User: The target is a leucine-rich repeat protein from Oscillospiraceae: MSENKDFVIKKGVLGKYKGSSRDVVIPKRVTEIGESAFEDCTGLTNVTIPEGVTKIGEFAFLNCTGLT

The starting binder is a nanobody, numbered sequentially: QVQLVESGGGVVQPGRSLRLSCAASGSLFSIYLMGWYRQAPGKQRELVASISTRSGRTNYADSVKGRFTISRDNSKNTMYLQMNSLKPEDTAVYYCYAFQLRIGNPGDLSQYYYWGQGTQVTVSS

The predicted pose of the binder on its target:
């Protein structure tokens, strides 16, 4: 499972996920997923995006090969 | 709902060119990325190229950089992949994809992807 320390969040913007979990729950305080935040997270299989997210940055999930 | 219709695949000799098209229709608001994946027999599906619908920024797999160009015609909601200097290793089924954010249901990211049915590209001497 993902841990709070694995998320780089500033003013509601998730700038980077630093963990390696297969199942990631994005904290509810996040309102934007930043550019390349999950780029090359090849181990991801599930991501929970909270309802408050209104923007996804460019290439946020680029090359997440475990997602289909 | 988003529907993607691909065209332009075929059989060509090495060194030749093909241009793939992907026409998008339906509820196109909130599409953030479009692009192409490909899958050769016995291999995993791999990302080939992507283009941002907002800025036009592009991303390419290393194996196609300098040979393939992705572009988008904003007026027709159509995306293109110009494939130059084709090699036998480019032989694959090419799939157009679109990534659209939908707010409300947490879960598997696969539900945010839309896929075309695929078009065969065969490069053989």
């Amino acid at each position: 499972m993902s841990e709070n320390k694995d998320f780089v969040i500033k003013k509601g913007v998730l700038g980077k996920y630093k963990g390696s979990s297969r199942d990631v729950v994005i904290p509810k305080r996040v309102t934007e997923i930043g550019e390349s935040a999950f780029e090359d997270c090849t181990g991801l299989t599930n991501v929970t995006i909270p309802e408050g997210v209104t923007k996804i940055g460019e290439f946020a999930f680029l090359n997440c090969t475990g997602l289909t | 709902q988003v529907q993607l219709v691909e065209s332009g695949g075929g059989v060509v000799q090495p060194g030749r060119s093909l241009r793939l098209s992907c026409a998008a229709s339906g509820s196109l608001f909130s599409i953030y990325l479009m692009g192409w994946y490909r899958q050769a027999p016995g291999k995993q599906r791999e990302l080939v190229a992507s283009i941002s619908t907002r800025s036009g920024r592009t991303n390419y797999a290393d194996s196609v950089k300098g040979r393939f160009t992705i572009s988008r015609d904003n007026s027709k909601n159509t995306m293109y992949l110009q494939m130059n200097s084709l090699k036998p290793e480019d032989t694959a089924v090419y799939y157009c994809y679109a990534f659209q954010l939908r707010i409300g249901n947490p879960g598997d990211l696969s539900q945010y992807y839309y896929w075309g049915q695929g078009t065969q590209v065969t490069v053989s001497s």

How does it sit?

Model: All structures and outcomes here are computed predictions, plausible but untested. The binder's CDR2 faces acidic target residues: S52 and S55 hydrogen-bond to E58, and R57 forms salt bridges with E35 and E58. CDR1 touches target I56 and F59, while CDR3 covers a hydrophobic patch including target V47, I49, I56, F61 and L67. Substitutions always name binder residues.

User: The first trial is F99Y/D108E/Y112W. F99 rests on target I56 and F61, D108 grazes target T45 to V47, and Y112 touches target I49. Would the modelled complex be more or less stable?

Model: Less stable. No reliable pose emerges, so the cause is unclear, and the starting design remains the incumbent.

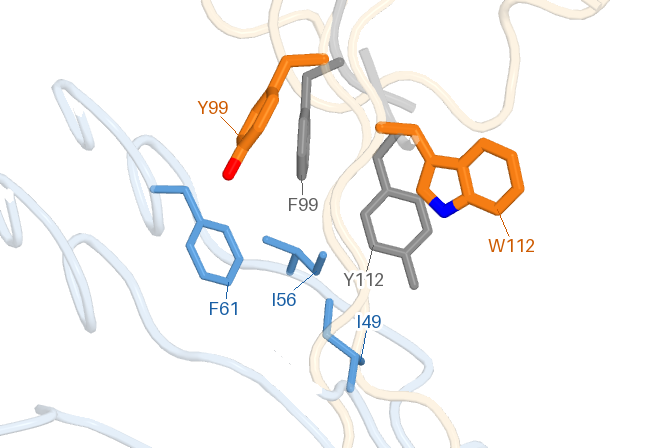
Overlay of F99Y/Y112W near target I49, I56 and F61, with old side chains gray, new ones orange and target residues blue. The close-ups each come from a single predicted structure, whose polar contacts are dashed; some don't hold up in repeat predictions, and the text doesn't count them.

User: In CDR1, L33 lies against target F59. Would L33S/D108L be predicted to bind less well than the incumbent?

Model: No, about as well, so it is not kept. The pose shifts: S33 only brushes F59, and L108 grazes target V47 and T48. New packing between binder Q111 and target L67 may offset the loss.

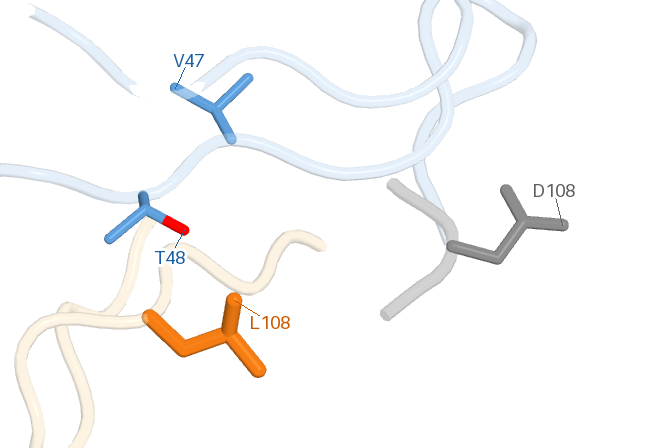
Overlay of D108L near target V47 and T48.

User: In CDR3, L101 touches target I56, and G107 skims target V47 and T48. Characterise the predicted effect of L101A/G107W.

Model: Unfavourable: binding suffers, and the binder has no dependable placement. Alanine offers less hydrophobic surface and tryptophan may crowd the loop, but their effects cannot be separated.

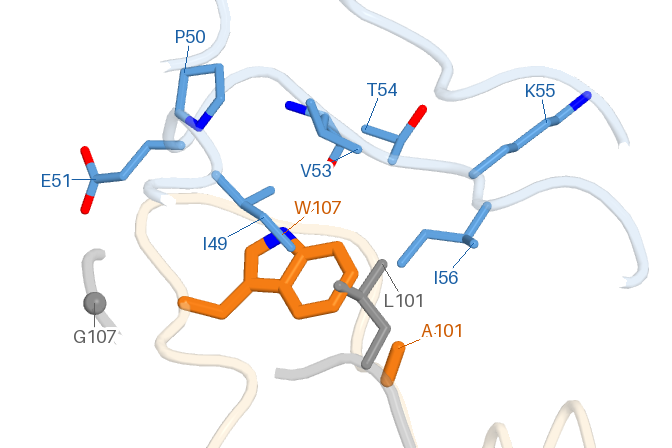
Overlay of L101A/G107W near target I49, E51 and I56.

User: Y32 and F99 both meet target I56, and CDR2's T58 brushes target F59. Is Y32I/T58L/F99L predicted to outperform the incumbent?

Model: No, it underperforms. Two aromatic contacts change together, but the pose is too uncertain to show whether that is why.

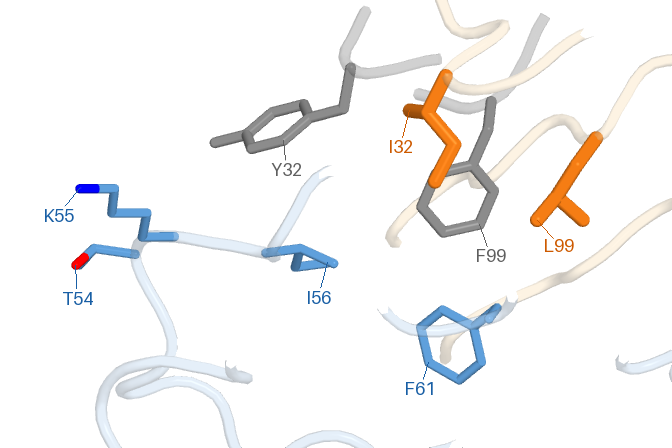
Y32I/F99L near target I56 and F61.

User: Y32 still touches target I56, L33 target F59, and D108 the edge of target N46. Briefly: Y32N/L33Y/D108R and predicted binding?

Model: It improves, giving a new incumbent in a shifted pose. N32 makes no lasting contact, but Y33 packs against target F59 and L62 and hydrogen-bonds to the F59 and A60 backbone. R108 hydrogen-bonds to N46, and binder R54 pairs with target E58. Binder G107 and L109 also form backbone hydrogen bonds with target I49 and V47. This pairing along a target strand plausibly anchors CDR3.

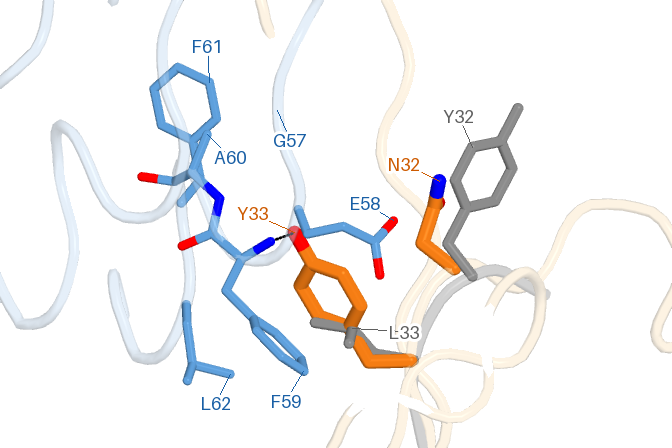
Overlay of Y32N/L33Y near target E58 to L62.

User: Y33 has those contacts, CDR2's S50 grazes target F59 and L62, and CDR3's Q111 hydrogen-bonds to the target's C64 and L67 backbone. What happens with Y33I/S50V/Q111Y?

Model: Predicted binding deteriorates. V50 packs against F59 and L62, and Y111 against target L67 and T68. However, the hydrogen bonds from 33 and 111 vanish, as does binder L109's bond to target V47. Added packing seems a poor exchange for them.

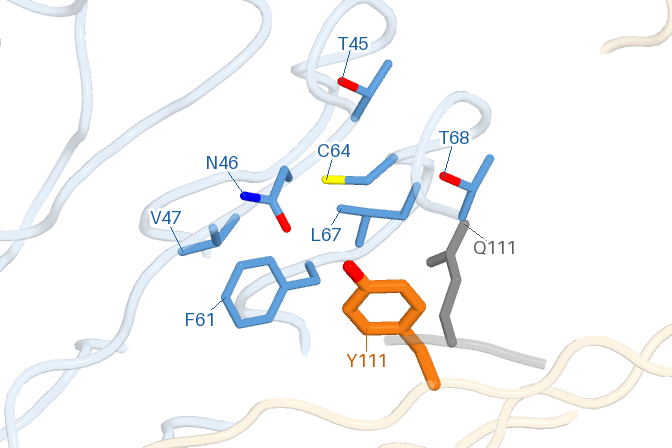
Q111Y near target C64, L67 and T68.

User: Alongside S50 and Q111, binder N59 hydrogen-bonds to target E39 and touches target F59 and L62. Would S50I/N59A/Q111L make the modelled complex more or less stable?

Model: Less stable. I50 adds packing, but A59 loses contact, and L111 touches target L67 without hydrogen-bonding. Both trials that enlarge S50 and replace Q111 fall short, possibly because glutamine's amide suits the exposed backbone there.

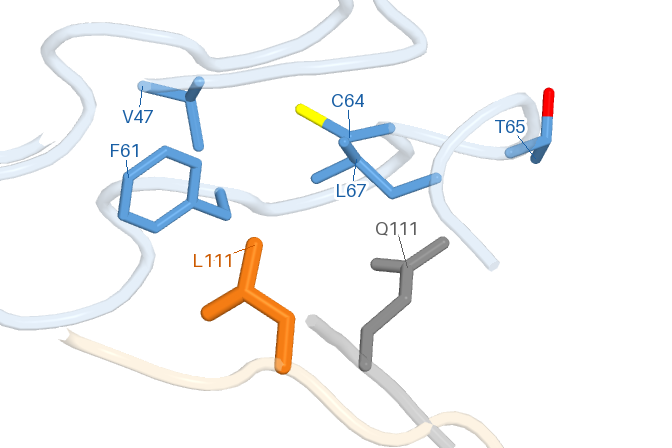
Q111L near target C64 and L67.

User: R57 pairs with target E35, R108 hydrogen-bonds to target N46, and Y113 skims target N63 and C64. Would R57K/R108L/Y113N be predicted to bind less well?

Model: Yes, less well. K57 keeps the salt bridge and N113 bonds to the target's L67 backbone, but L108 loses contact and binder Y33 loses its backbone bonds. Those losses may outweigh the gain.

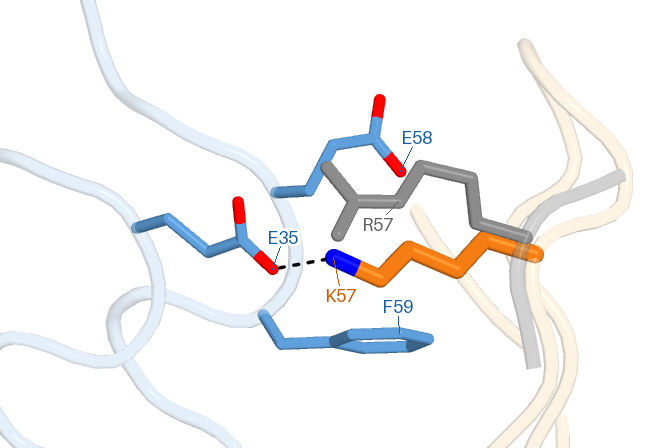
R57K near target E35, E58 and F59.

User: S55 hydrogen-bonds to target E58, R108 to target N46, and L109 nestles among target V47, I49, F61 and L67. Characterise the predicted effect of S55H/R108H/L109M.

Model: Strongly unfavourable, with no trustworthy pose. Anchors in both CDR2 and CDR3 change, so no single substitution can be blamed.

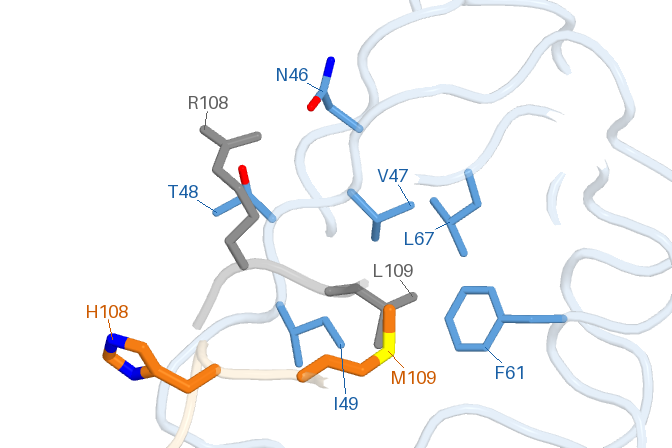
R108H/L109M near target N46, V47, I49, F61 and L67.

User: L101 rests on target I56 and F61, P106 grazes target T48, and L109 sits as before. Is L101I/P106E/L109F predicted to outperform the incumbent?

Model: No, it underperforms. I101 keeps only I56, and E106 lands near the like-charged target E51. F109 moves to target I49, V53 and I56, losing the backbone bond to V47. Repulsion and an oversized ring are both plausible causes.

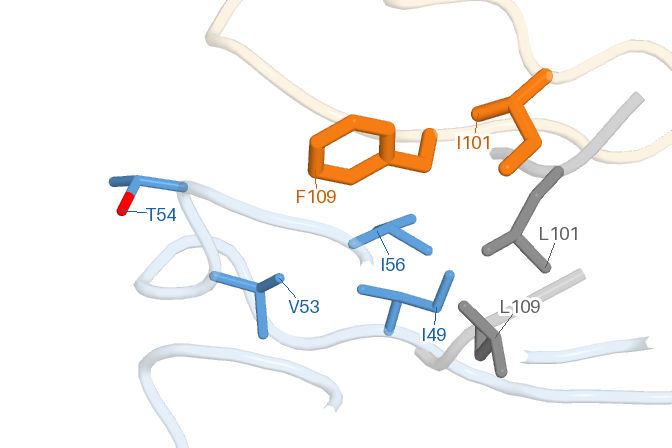
Overlay of L101I/L109F near target I49, V53 and I56.

User: S55 and R57 engage target E58 and E35, respectively. Briefly: S55N/R57Y and predicted binding?

Model: It is greatly impaired, and no pose can be trusted. Both trials with a larger residue at 55 fare badly, hinting at limited room, though tyrosine also removes the charge at 57.

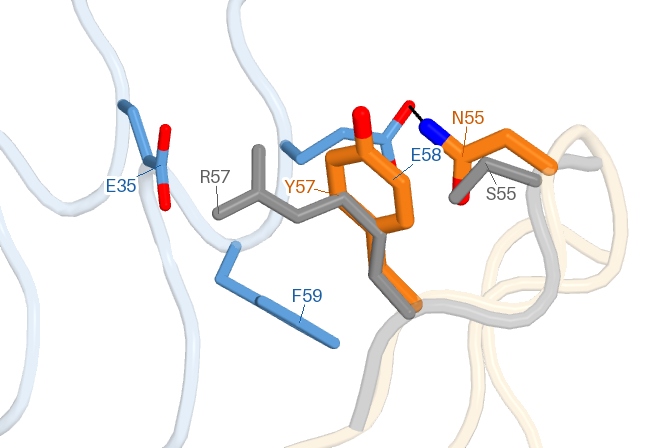
S55N/R57Y near target E35, E58 and F59.

User: In CDR3, F99 now only brushes target F61, and Q100 has no stable contact. What happens with F99S/Q100V?

Model: Predicted binding improves, and this becomes the incumbent. Neither new residue holds the target, but binder Y37 gains target T65, and binder S52 and R57 gain target F59, while L101 leaves target I56. The benefit may be indirect, through loop shape.

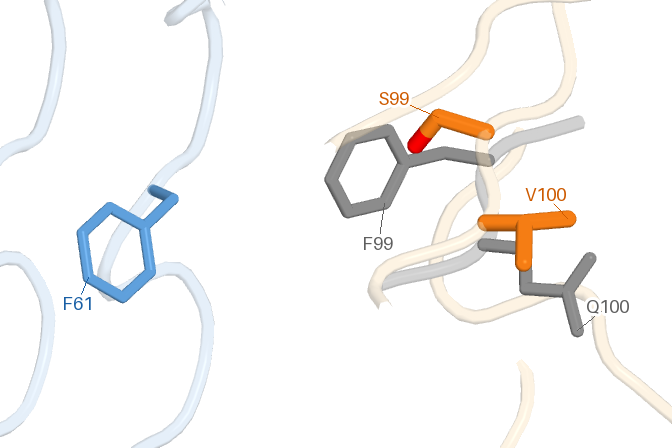
F99S/Q100V near target F61.

User: S50 now touches target L62, R57 pairs with target E35, and Y113 rests on target C64 and T65. Would S50A/R57S/Y113F make the modelled complex more or less stable?

Model: About equally stable, so the incumbent stays. A50 keeps L62, F113 touches T65 and target T68, and S57 packs against target F59 without a salt bridge. That bridge therefore looks dispensable, at least in this combination.

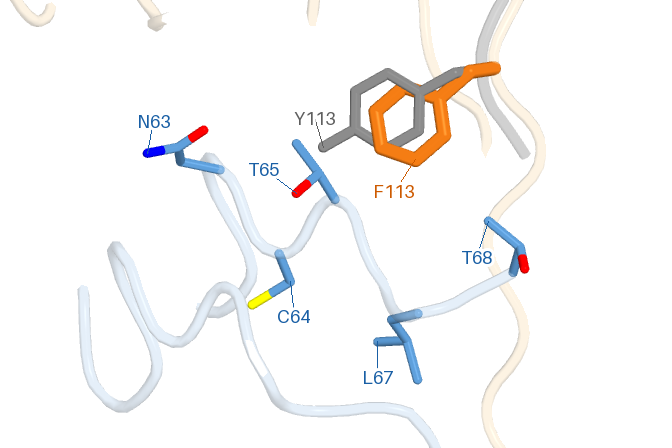
Y113F near target C64, T65 and T68.

User: In CDR3, G104 and Y112 make no lasting contact, while Y113 lies on target C64 and T65. Would G104L/Y112V/Y113H be predicted to bind less well?

Model: No, better, and all three carry forward. L104 and V112 stay off the target. H113 keeps T65 and hydrogen-bonds to the target's L67 backbone, while binder S110 bonds to the target's T68 backbone. Histidine may help by combining a ring's packing with a bond that N113 also made.

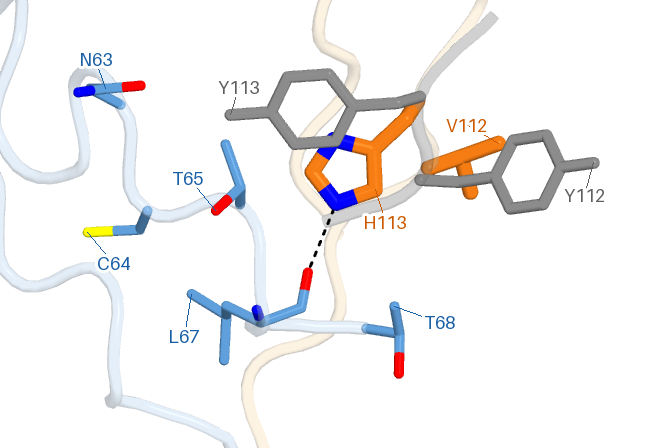
Y112V/Y113H near target T65, L67 and T68.

User: Binder N59 touches target L62, I103 grazes target I56, and R108 now only skims target N46, V47 and T68. Characterise the predicted effect of N59F/I103V/R108G.

Model: Unfavourable, so it is dropped. Binder F59 still touches L62, and V103 and G108 make only glancing contacts. The contacts do not explain the decline.

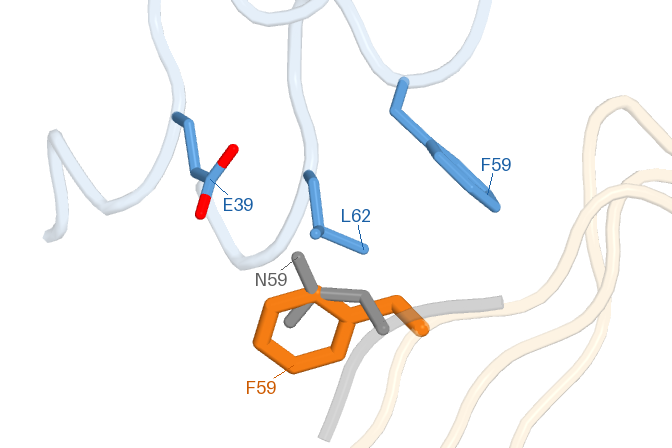
N59F near target E39, F59 and L62.

User: Y33 touches target F59 and L62 and bonds to the target's N63 backbone. N105 has no stable contact, and L109 touches target V47, I49 and F61. Is Y33R/N105P/L109V predicted to outperform the incumbent?

Model: Yes, and it replaces it. R33 keeps the packing and bonds to the target's E58 backbone. V109 retains the strand pairing and adds target L67, while binder L101 and I103 settle against target F61 and I56. Valine's strand preference may help, as may stiffening by P105, which stays off the target.

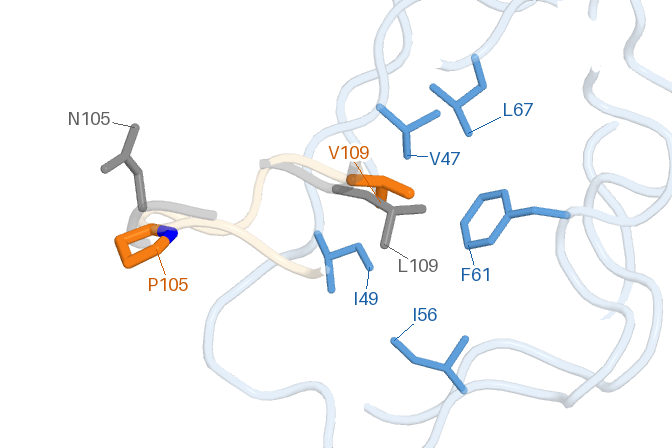
Overlay-free close-up of N105P/L109V near target V47, I49, F61 and L67.

User: R54 grazes target E58, V109 sits in the hydrophobic patch, and H113 holds target T65 and L67. Briefly: R54S/V109L/H113L and predicted binding?

Model: It is greatly impaired. S54 hydrogen-bonds to E58 and L109 matches valine's contacts, but L113 loses the backbone bond and scarcely reaches T65. Position 113 is thus a suspect, though binder L101 also leaves target F61.

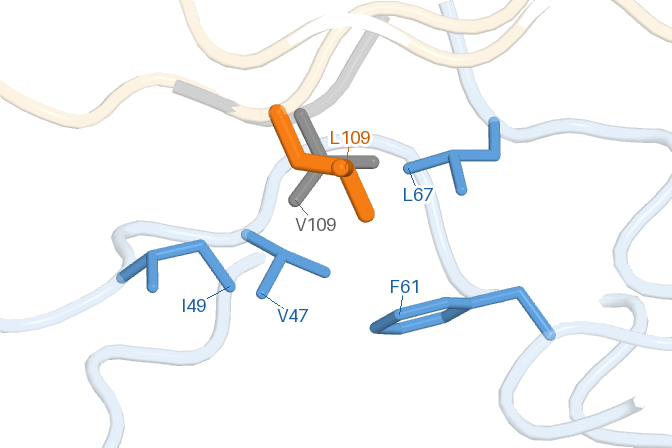
V109L near target V47, I49, F61 and L67.

User: Binder N59 touches target F59 and L62, while G107 and S110 bond to the target backbone at I49 and T68. What happens with N59R/G107D/S110Y?

Model: Predicted binding deteriorates, although R59 gains a salt bridge to target E35 and D107 keeps the strand pairing. Y110 trades its hydrogen bond for packing, and binder V109 leaves target L67, which may explain it.

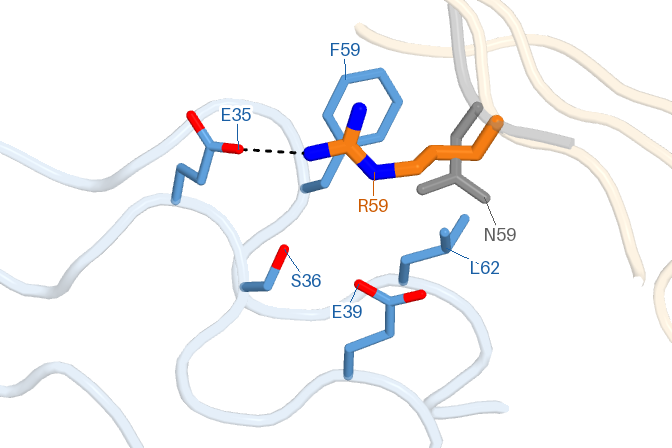
N59R near target E35, F59 and L62.

User: Which design is best overall?

Model: The incumbent carrying Y32N/L33R/F99S/Q100V/G104L/N105P/D108R/L109V/Y112V/Y113H is predicted to bind far better than the start, with a confidently modelled interface: QVQLVESGGGVVQPGRSLRLSCAASGSLFSINRMGWYRQAPGKQRELVASISTRSGRTNYADSVKGRFTISRDNSKNTMYLQMNSLKPEDTAVYYCYASVLRILPPGRVSQVHYWGQGTQVTVSS

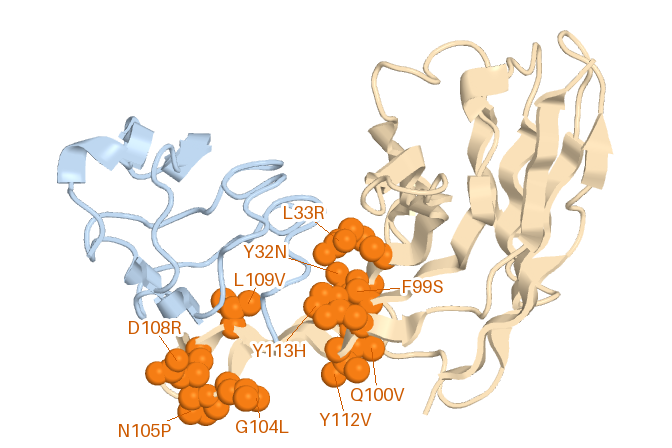
The final complex, with the target pale blue, the binder pale orange and side chains differing from the start as orange spheres.

User: What does this target want from a binder?

Model: The predictions favour a CDR3 that pairs with the target's V47 and I49 backbone through V109 and G107. A compact aliphatic side chain at 109 suits target V47, I49, F61 and L67, with binder L101 and I103 covering F61 and I56. Polar S110, Q111 and H113 hydrogen-bond to the target backbone at C64, L67 and T68.

Target F59 and L62 favour a long side chain at 33 that both packs and donates a hydrogen bond, supported by binder N59 and framework L47. Framework Y37 meets target N63 and T65. Small hydroxyl side chains at 52 and 55 suit target E58, while R57's salt bridge to target E35 seems optional.

The predictions discourage bulk at 50, 55, 107 or 109, an acid at 106 near target E51, and hydrophobic replacements that cost the hydrogen bonds at 110, 111 or 113. Every trial combines substitutions, so each individual preference remains an inference.